Reading a minibinder's interface with a bacterial cupin

The target is a bacterial cupin domain-containing protein: MSVPHHRLHESDVGVIGRGVGSKVFHIDEITELASQHDGRRKKILLNTTNTGSPLLVDIVSYAPGGTSPLHFHREIDHFFFVLDGRGRIVINGQEHPLRAGCVVWIAADDVHKVYADPDSPLTFLEYFSRGEHETVFLEQACEWRPDPR

The starting design is a 70-residue minibinder: RVQVYRNVGGGPSPDGAQQVDVDPEEAVAPLFPYFTPEEREIFRRVADDDDEEAAAILRRLFERAIERRQ

Modelled complex:
């Protein structure tokens, strides 16, 4: 039996109880959201709604000089993988430089804030170990709104 | 003020998260033990305030607590 060319061999066992089948789509099909206060944009790539699985994956882009609020996530770990640009992250008060290829693991309850460099954008893929979670903002919370064209 | 957002996927907000009412002290439980008694009183007075002065006070409180926790 041959595997069809258009079908990806992902694990389709063990997650089938959710009622949403395998799919392939391009990021260009996804509505971009713009943060109202801090120069960030994001696309939600995978979540419970489009997978039926309790996960969250997004891609976040920072304009030069953009920042996140200072915050932490209760009970869940998350990570991001830097795709492009330069910046830094402060985790529990310690600064770490960021560039393409950096992998950042952030444990539950660790307080962090991300900064794009003044002269560089910063873009990363972000994964949360559980899509259902709480974020506690220690600075003004961000508001995300669609920015369609 | 201190704000908590619950991400549930497919919530009313475009990003699937919504603000929830949580006691500010419970929200910052990972940091609250590292406040001094005086700082706890200051926190209680400003935690729900939205102005820039309250934000600056809260930031200083959080920075001190983070430093002590580390």

The binder's first strand pairs backbone to backbone with the target's His133, Thr135 and Phe137. A binder loop reaches the target's Lys42, Trp144 and Pro146, while its first and third helices cover a patch including Phe72, Asn92, Val111 and Leu138. All structures and binding outcomes here are computed, not measured.

Each candidate adds substitutions to the incumbent, the best design so far. Residues numbered above 70 are the target's; lower ones are the binder's unless stated.

1. Are Q3K, A27G and L31F likely to reinforce the interaction with the target? Prediction: no, they likely undermine it. Lys3 keeps the strand pairing with Phe137 but loses Gln3's hydrogen bond and packing with Ala141. In the first helix, Gly27 only grazes the target, as alanine did, and Phe31 adds contact with Phe72. Arg69 also loses its hydrogen bonds, so the cost could arise in several places.

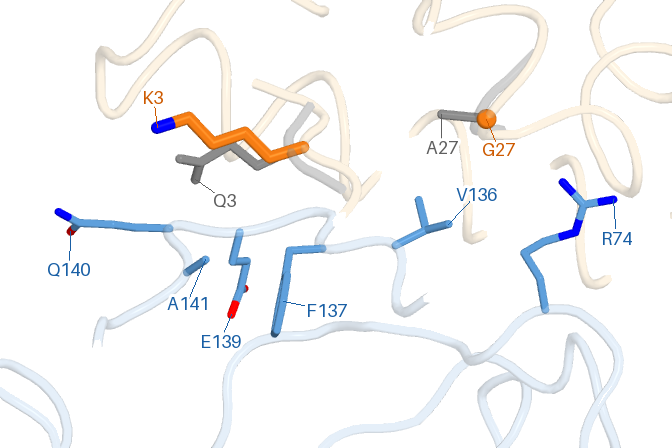
Q3K and A27G near the target's Arg74, Phe137 and Ala141, with old side chains gray, new ones orange and target residues blue. Dashes in these pictures mark polar contacts in a single prediction; the text goes by what most predictions agree on, which may be fewer bonds.

2. Does the R6K, A27M, R69Y candidate show enhanced affinity over the incumbent? Prediction: no, greatly diminished. No reliable pose emerges. In the incumbent, Arg6 forms a salt bridge with Glu134, and Arg69 hydrogen-bonds to Asn92 and the Asp109 backbone. Lysine keeps the charge but lacks arginine's broad hydrogen-bonding head, which may matter.

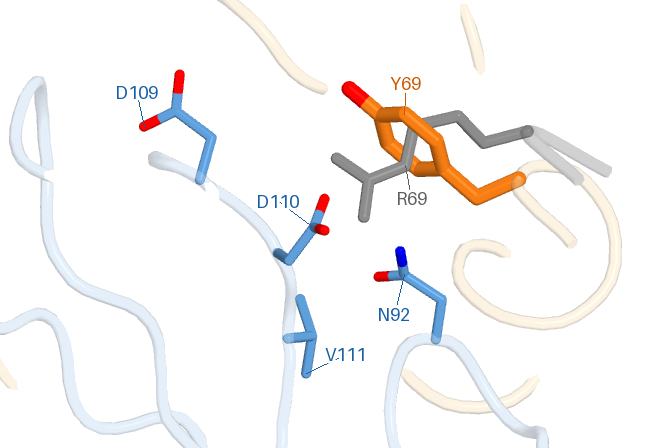
R69Y, laid onto the incumbent's pose, beside the target's Asn92, Asp109 and Val111.

3. Would Y5L, G9P and V20I count as affinity-maturing changes? Prediction: yes, they mature affinity. On the strand, Leu5 retains tyrosine's contacts with Thr135, Phe137 and Ala141. In the loops, Pro9 settles against the target's Thr48 and Glu132, which glycine did not, and the longer Ile20 reaches Glu134. Added packing and a stiffer loop plausibly help, though no substitution is isolated. This candidate becomes the incumbent.

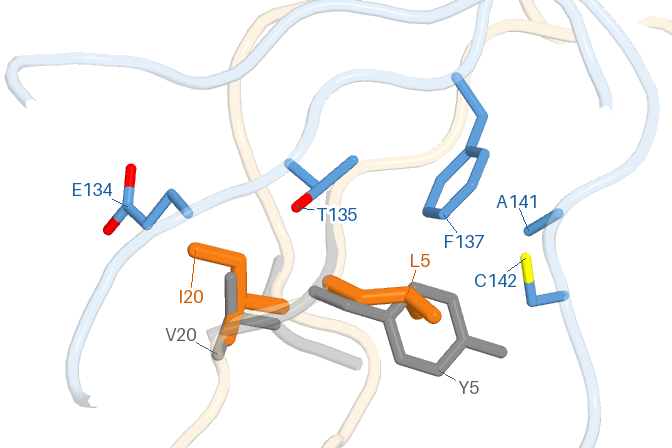
Y5L and V20I with the target's Glu134, Phe137 and Ala141.

4. Is the V4I, L5F, Q70A candidate the better binder? Prediction: no, it is worse. Ile4 extends its packing from Val136 to Arg74 and Glu134, Phe5 keeps leucine's partners, and the terminal Ala70 nearly loses Asn92. Glu26 even gains a salt bridge with Arg74, so the contacts do not readily explain the decline.

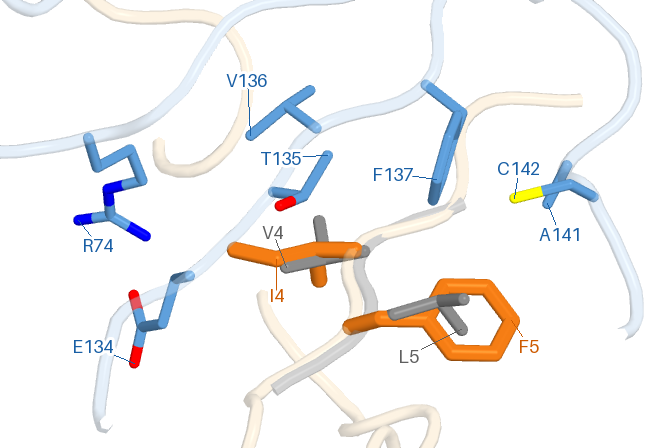
L5F and V4I near the target's Arg74, Val136 and Phe137.

5. Consider Q3F, N7D and I20V. Do they raise, lower or preserve binding? Prediction: they lower it. Strand pairing survives, but Phe3 cannot donate a hydrogen bond to the Ala141 backbone, and the shorter Val20 lets go of Glu134. Asp7 also brings negative charge to a strand facing an acidic stretch. Any of these could contribute.

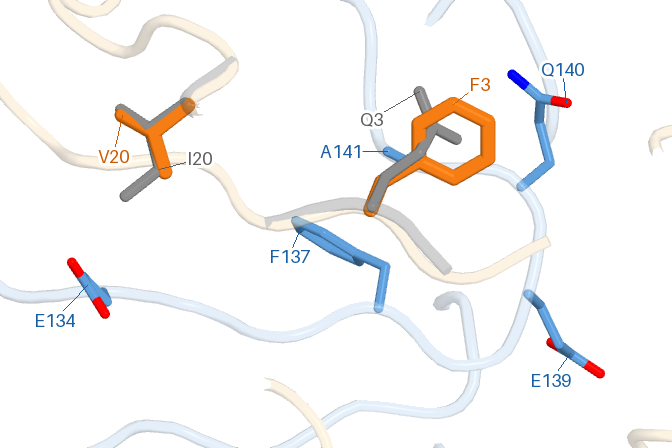
Q3F and I20V with the target's Glu134, Phe137 and Ala141.

6. Is the interaction likely to be reinforced by L5M, R6W and V28Q? Prediction: no, it is likely to be severely undermined. The complex cannot be modelled with confidence. Tryptophan cannot replace Arg6's salt bridge to Glu134, a plausible cause, although Leu5's packing and Val28, at the fringe of the helical interface, change too.

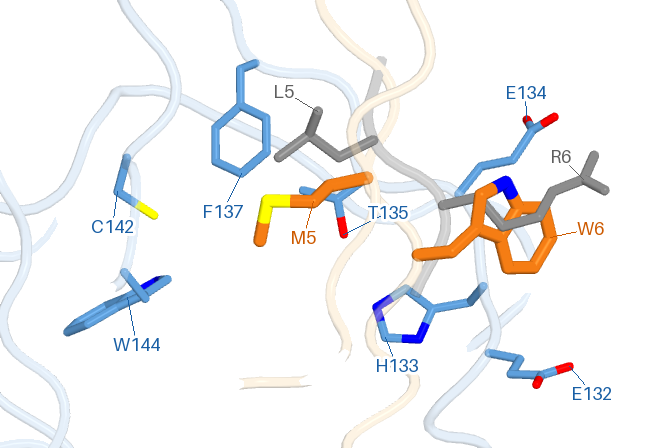
L5M and R6W along the target's Glu132, Glu134 and Phe137.

7. Does the F62Y, E63D candidate have enhanced affinity? Prediction: yes, enhanced. In the third helix, Tyr62 rests on Leu138 as phenylalanine did, and Asp63, like glutamate, has no lasting target contact. Pro30 gains packing against Arg74, perhaps through a small adjustment of the helices, but the cause is unclear. Both substitutions pass into the new incumbent.

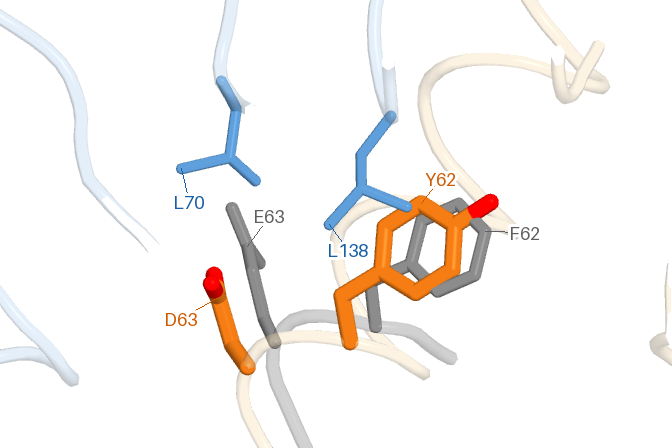
F62Y and E63D near the target's Leu70 and Leu138.

8. Would Y34K, R45A and R69M be affinity-maturing? Prediction: no, affinity stays about flat. Met69 gives up arginine's hydrogen bonds and, like Lys34, merely brushes Asn92; position 45 stays out of contact. Leu31 gains Phe72, and Tyr62 gains the target's Leu70 and Val111, possibly offsetting the losses. Arg69 therefore looks replaceable in this setting. The incumbent stays.

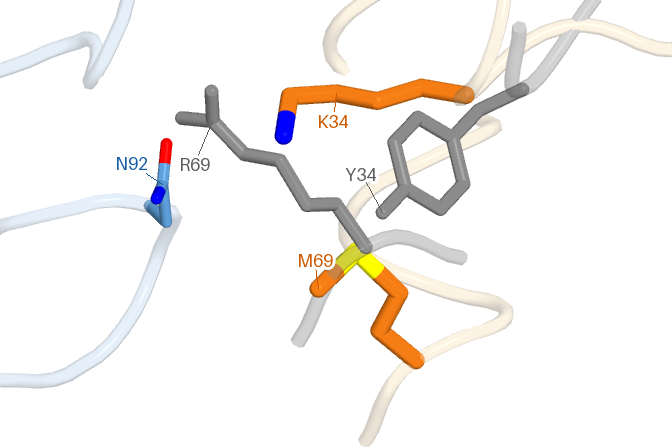
R69M and Y34K by the target's Asn92, with the old binder laid onto the new pose.

9. Is the D15S, P30E, Y62K candidate the better binder? Prediction: no, it is far worse. It finds no trustworthy pose. The incumbent's Asp15 pairs with the target's Lys42 and lies against Trp144, Pro30 sits on Phe72, Arg74 and Asp109, and Tyr62 covers Leu138. Removing a salt bridge while putting charges at two packing positions may be too disruptive.

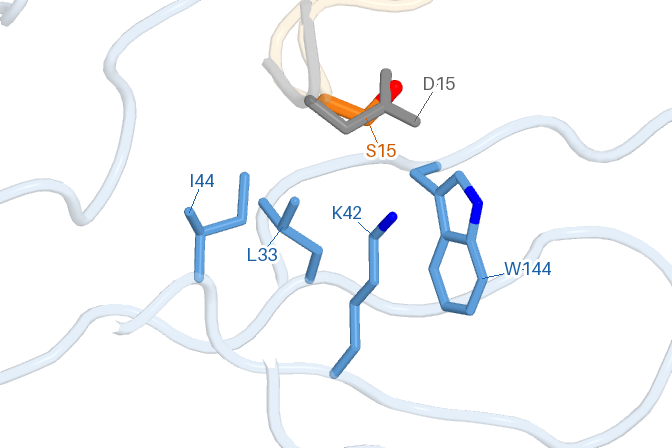
D15S among the target's Leu33, Lys42, Ile44 and Trp144.

10. Consider R1L, N7F and A27D. Is binding raised, lowered or preserved? Prediction: it is lowered sharply. Leu1 gains packing on Gln140 and Phe7 on His133, but Asp27 places a negative charge near Glu134. Leu31 trades Val111 for Phe72 and Leu138, and Tyr62 loses Leu138. Repulsion and disturbed helix packing may outweigh the gains.

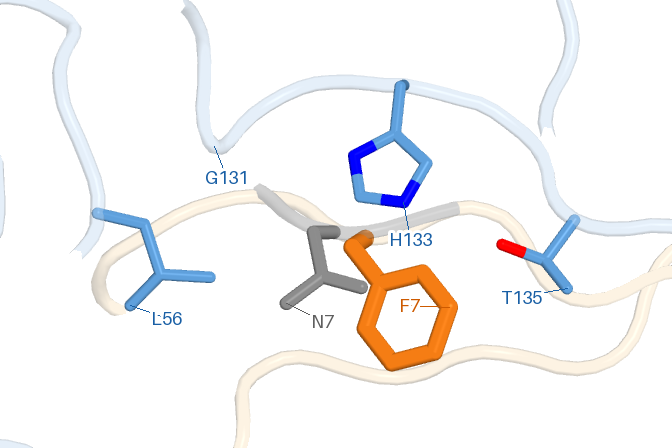
N7F near the target's Leu56, His133 and Thr135.

11. Are F35M and R45A likely to reinforce the interaction? Prediction: no, they likely leave it much as it is. Neither the loop position 35 nor the second-helix position 45 holds the target before or after. Pro30 loses Arg74 without evident cost, suggesting that this contact counts for little. The incumbent stays.

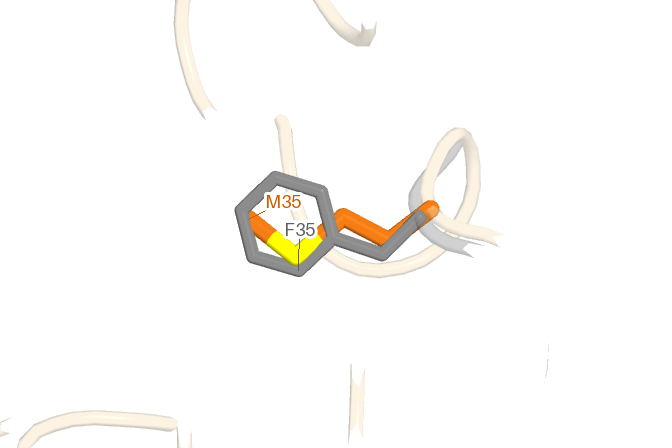
F35M, with no target residue close enough to draw.

12. Does the S13L, E67A candidate show enhanced affinity? Prediction: no, it is comparable. Leucine offers more hydrophobic surface in the loop but finds no steady partner, and position 67 remains unengaged. Pro14 slips off the target's Leu33 with little apparent effect. Neither substitution is kept.

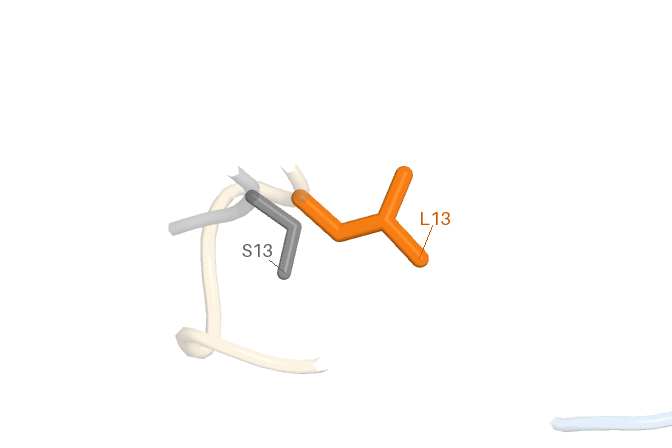
S13L, with no target residue nearby to show.

13. Would R6M, A27V and R69A mature affinity? Prediction: no, they erode it heavily. Met6 still lies against Glu132 and Glu134 but cannot form the salt bridges that Arg6 now makes with both. Val27 presses on Arg74 and Val136, Ala69 loses arginine's hydrogen bonds, and the pose shifts. Since candidate 8 tolerates losing those bonds, the missing charge at 6 or extra bulk at 27 seems the likelier cause.

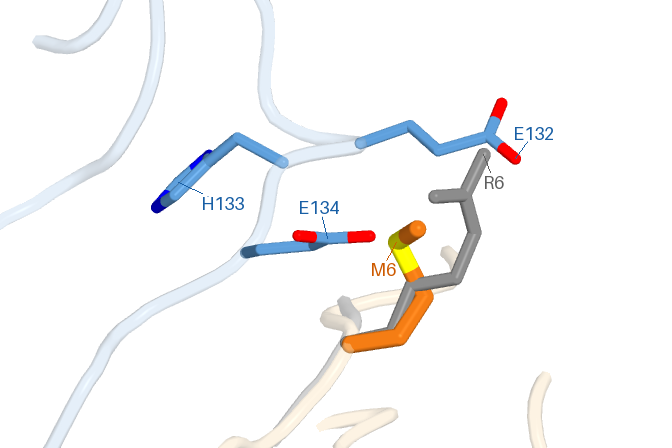
R6M beside the target's Glu132, His133 and Glu134.

14. Is the V2E, Q3N, V4N candidate the better binder? Prediction: no, it is much worse. No dependable pose is found. Val2 only skims the target, but Val4 packs against Glu134 and Val136, and asparagine may be too short for Gln3's bond to Ala141. Valine also favors strands far more than asparagine does, so the pairing itself may suffer.

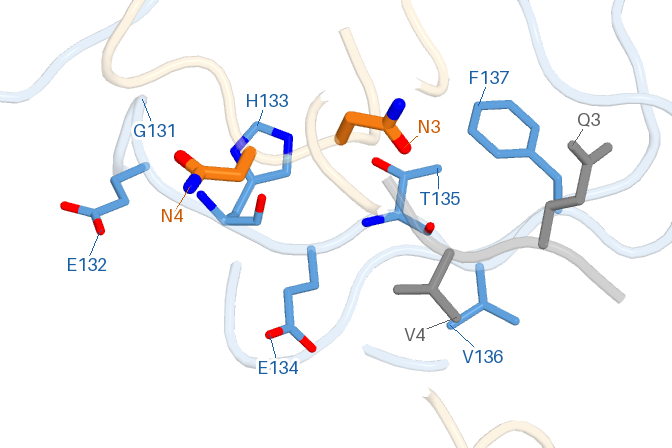
Q3N and V4N, laid onto the incumbent's pose, along the target's Glu134, Val136 and Phe137.

15. Consider Q18E and E67A. Do they raise, lower or preserve binding? Prediction: they roughly preserve it. One adds a negative charge to the second strand and the other removes one from the third helix. Neither position engages the target, which probably explains the tolerance. The incumbent stays.

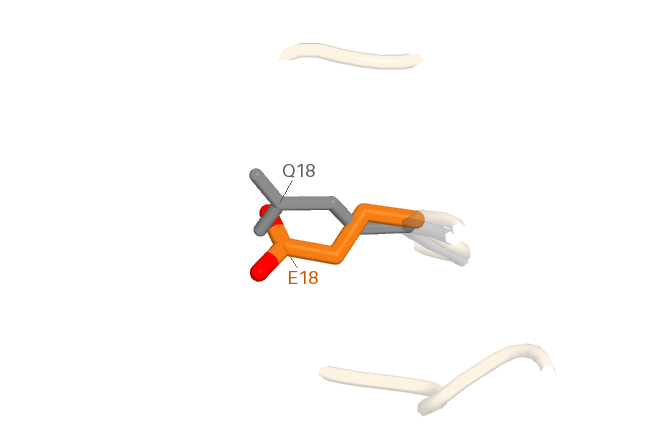
Q18E, with no target residue within drawing range.

16. Is the interaction likely to be reinforced by Q3I, P9L and I66V? Prediction: no, it is likely undermined. Ile3 touches Ala141 but cannot hydrogen-bond to its backbone. Leu9 keeps the target's Thr48 and loses Glu132, while Val66 retains Asn92 and Val111. The lost hydrogen bond echoes candidates 1 and 5, though a looser loop could also contribute.

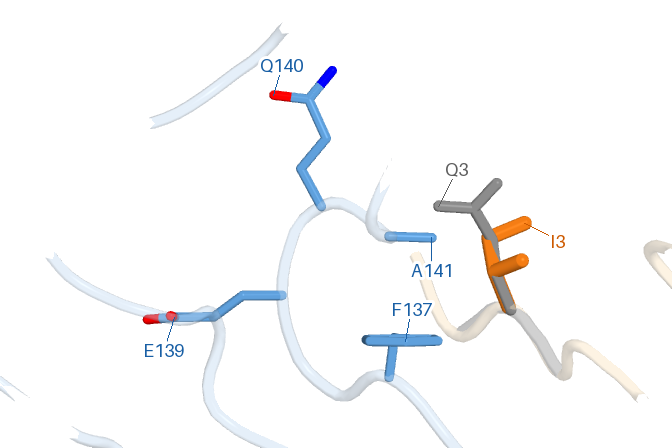
Q3I near the target's Phe137, Gln140 and Ala141.

17. Does the L5Q, R6K, P30K candidate show enhanced affinity? Prediction: no, drastically diminished. Its placement on the target is uncertain. Glutamine makes Leu5's hydrophobic contact polar, lysine replaces Arg6 at the glutamate pair, and Lys30 puts positive charge where proline meets Arg74. Each is a plausible liability.

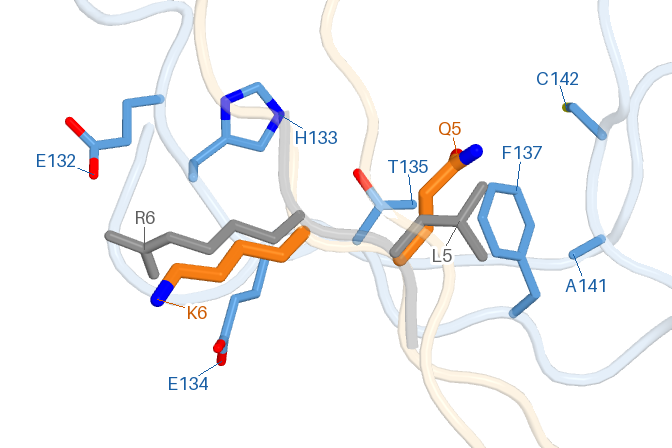
L5Q and R6K with the target's Glu132, Glu134 and Phe137.

The best design is candidate 7, carrying Y5L, G9P, V20I, F62Y and E63D. It has a confidently modelled interface and is predicted to bind far better than the start: RVQVLRNVPGGPSPDGAQQIDVDPEEAVAPLFPYFTPEEREIFRRVADDDDEEAAAILRRLYDRAIERRQ

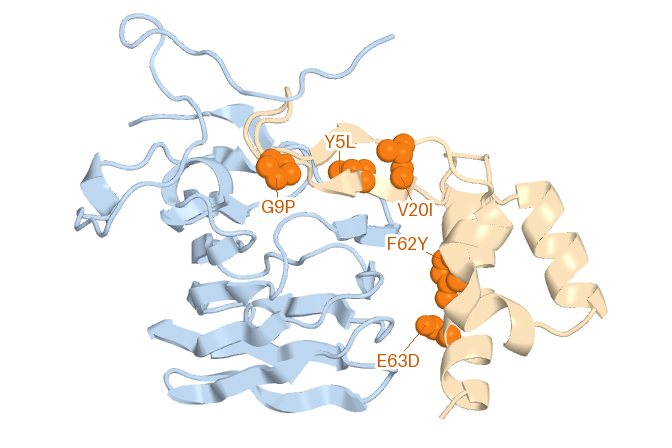
The final complex, with the target pale blue, the binder pale orange and side chains that differ from the start as orange spheres.

Because substitutions came in groups, what this target wants is inferred from patterns. The predictions favor a strand paired with His133, Thr135 and Phe137. It carries glutamine at 3 to bond with Ala141, valine at 4 against Val136, leucine at 5 against Phe137, and arginine at 6 for Glu132 and Glu134. Every candidate replacing Gln3 or Arg6 fares worse, even with lysine.

Around that strand, the predictions favor Pro9 and Ile20 for packing, Asp15 opposite the target's Lys42, and a small alanine at 27. They also favor uncharged packing side chains in the helices: Pro30 on Phe72, Tyr62 on Leu138, and Leu31 and Ile66 on Val111. Positions 13, 18, 34, 35, 45 and 67 appear tolerant, and Arg69 can give way to methionine. The changes to avoid are polar replacements at 4 and 5, negative charge near Glu134, charges at 30 and 62, and trading the strand's hydrogen bonds or salt bridges for extra bulk.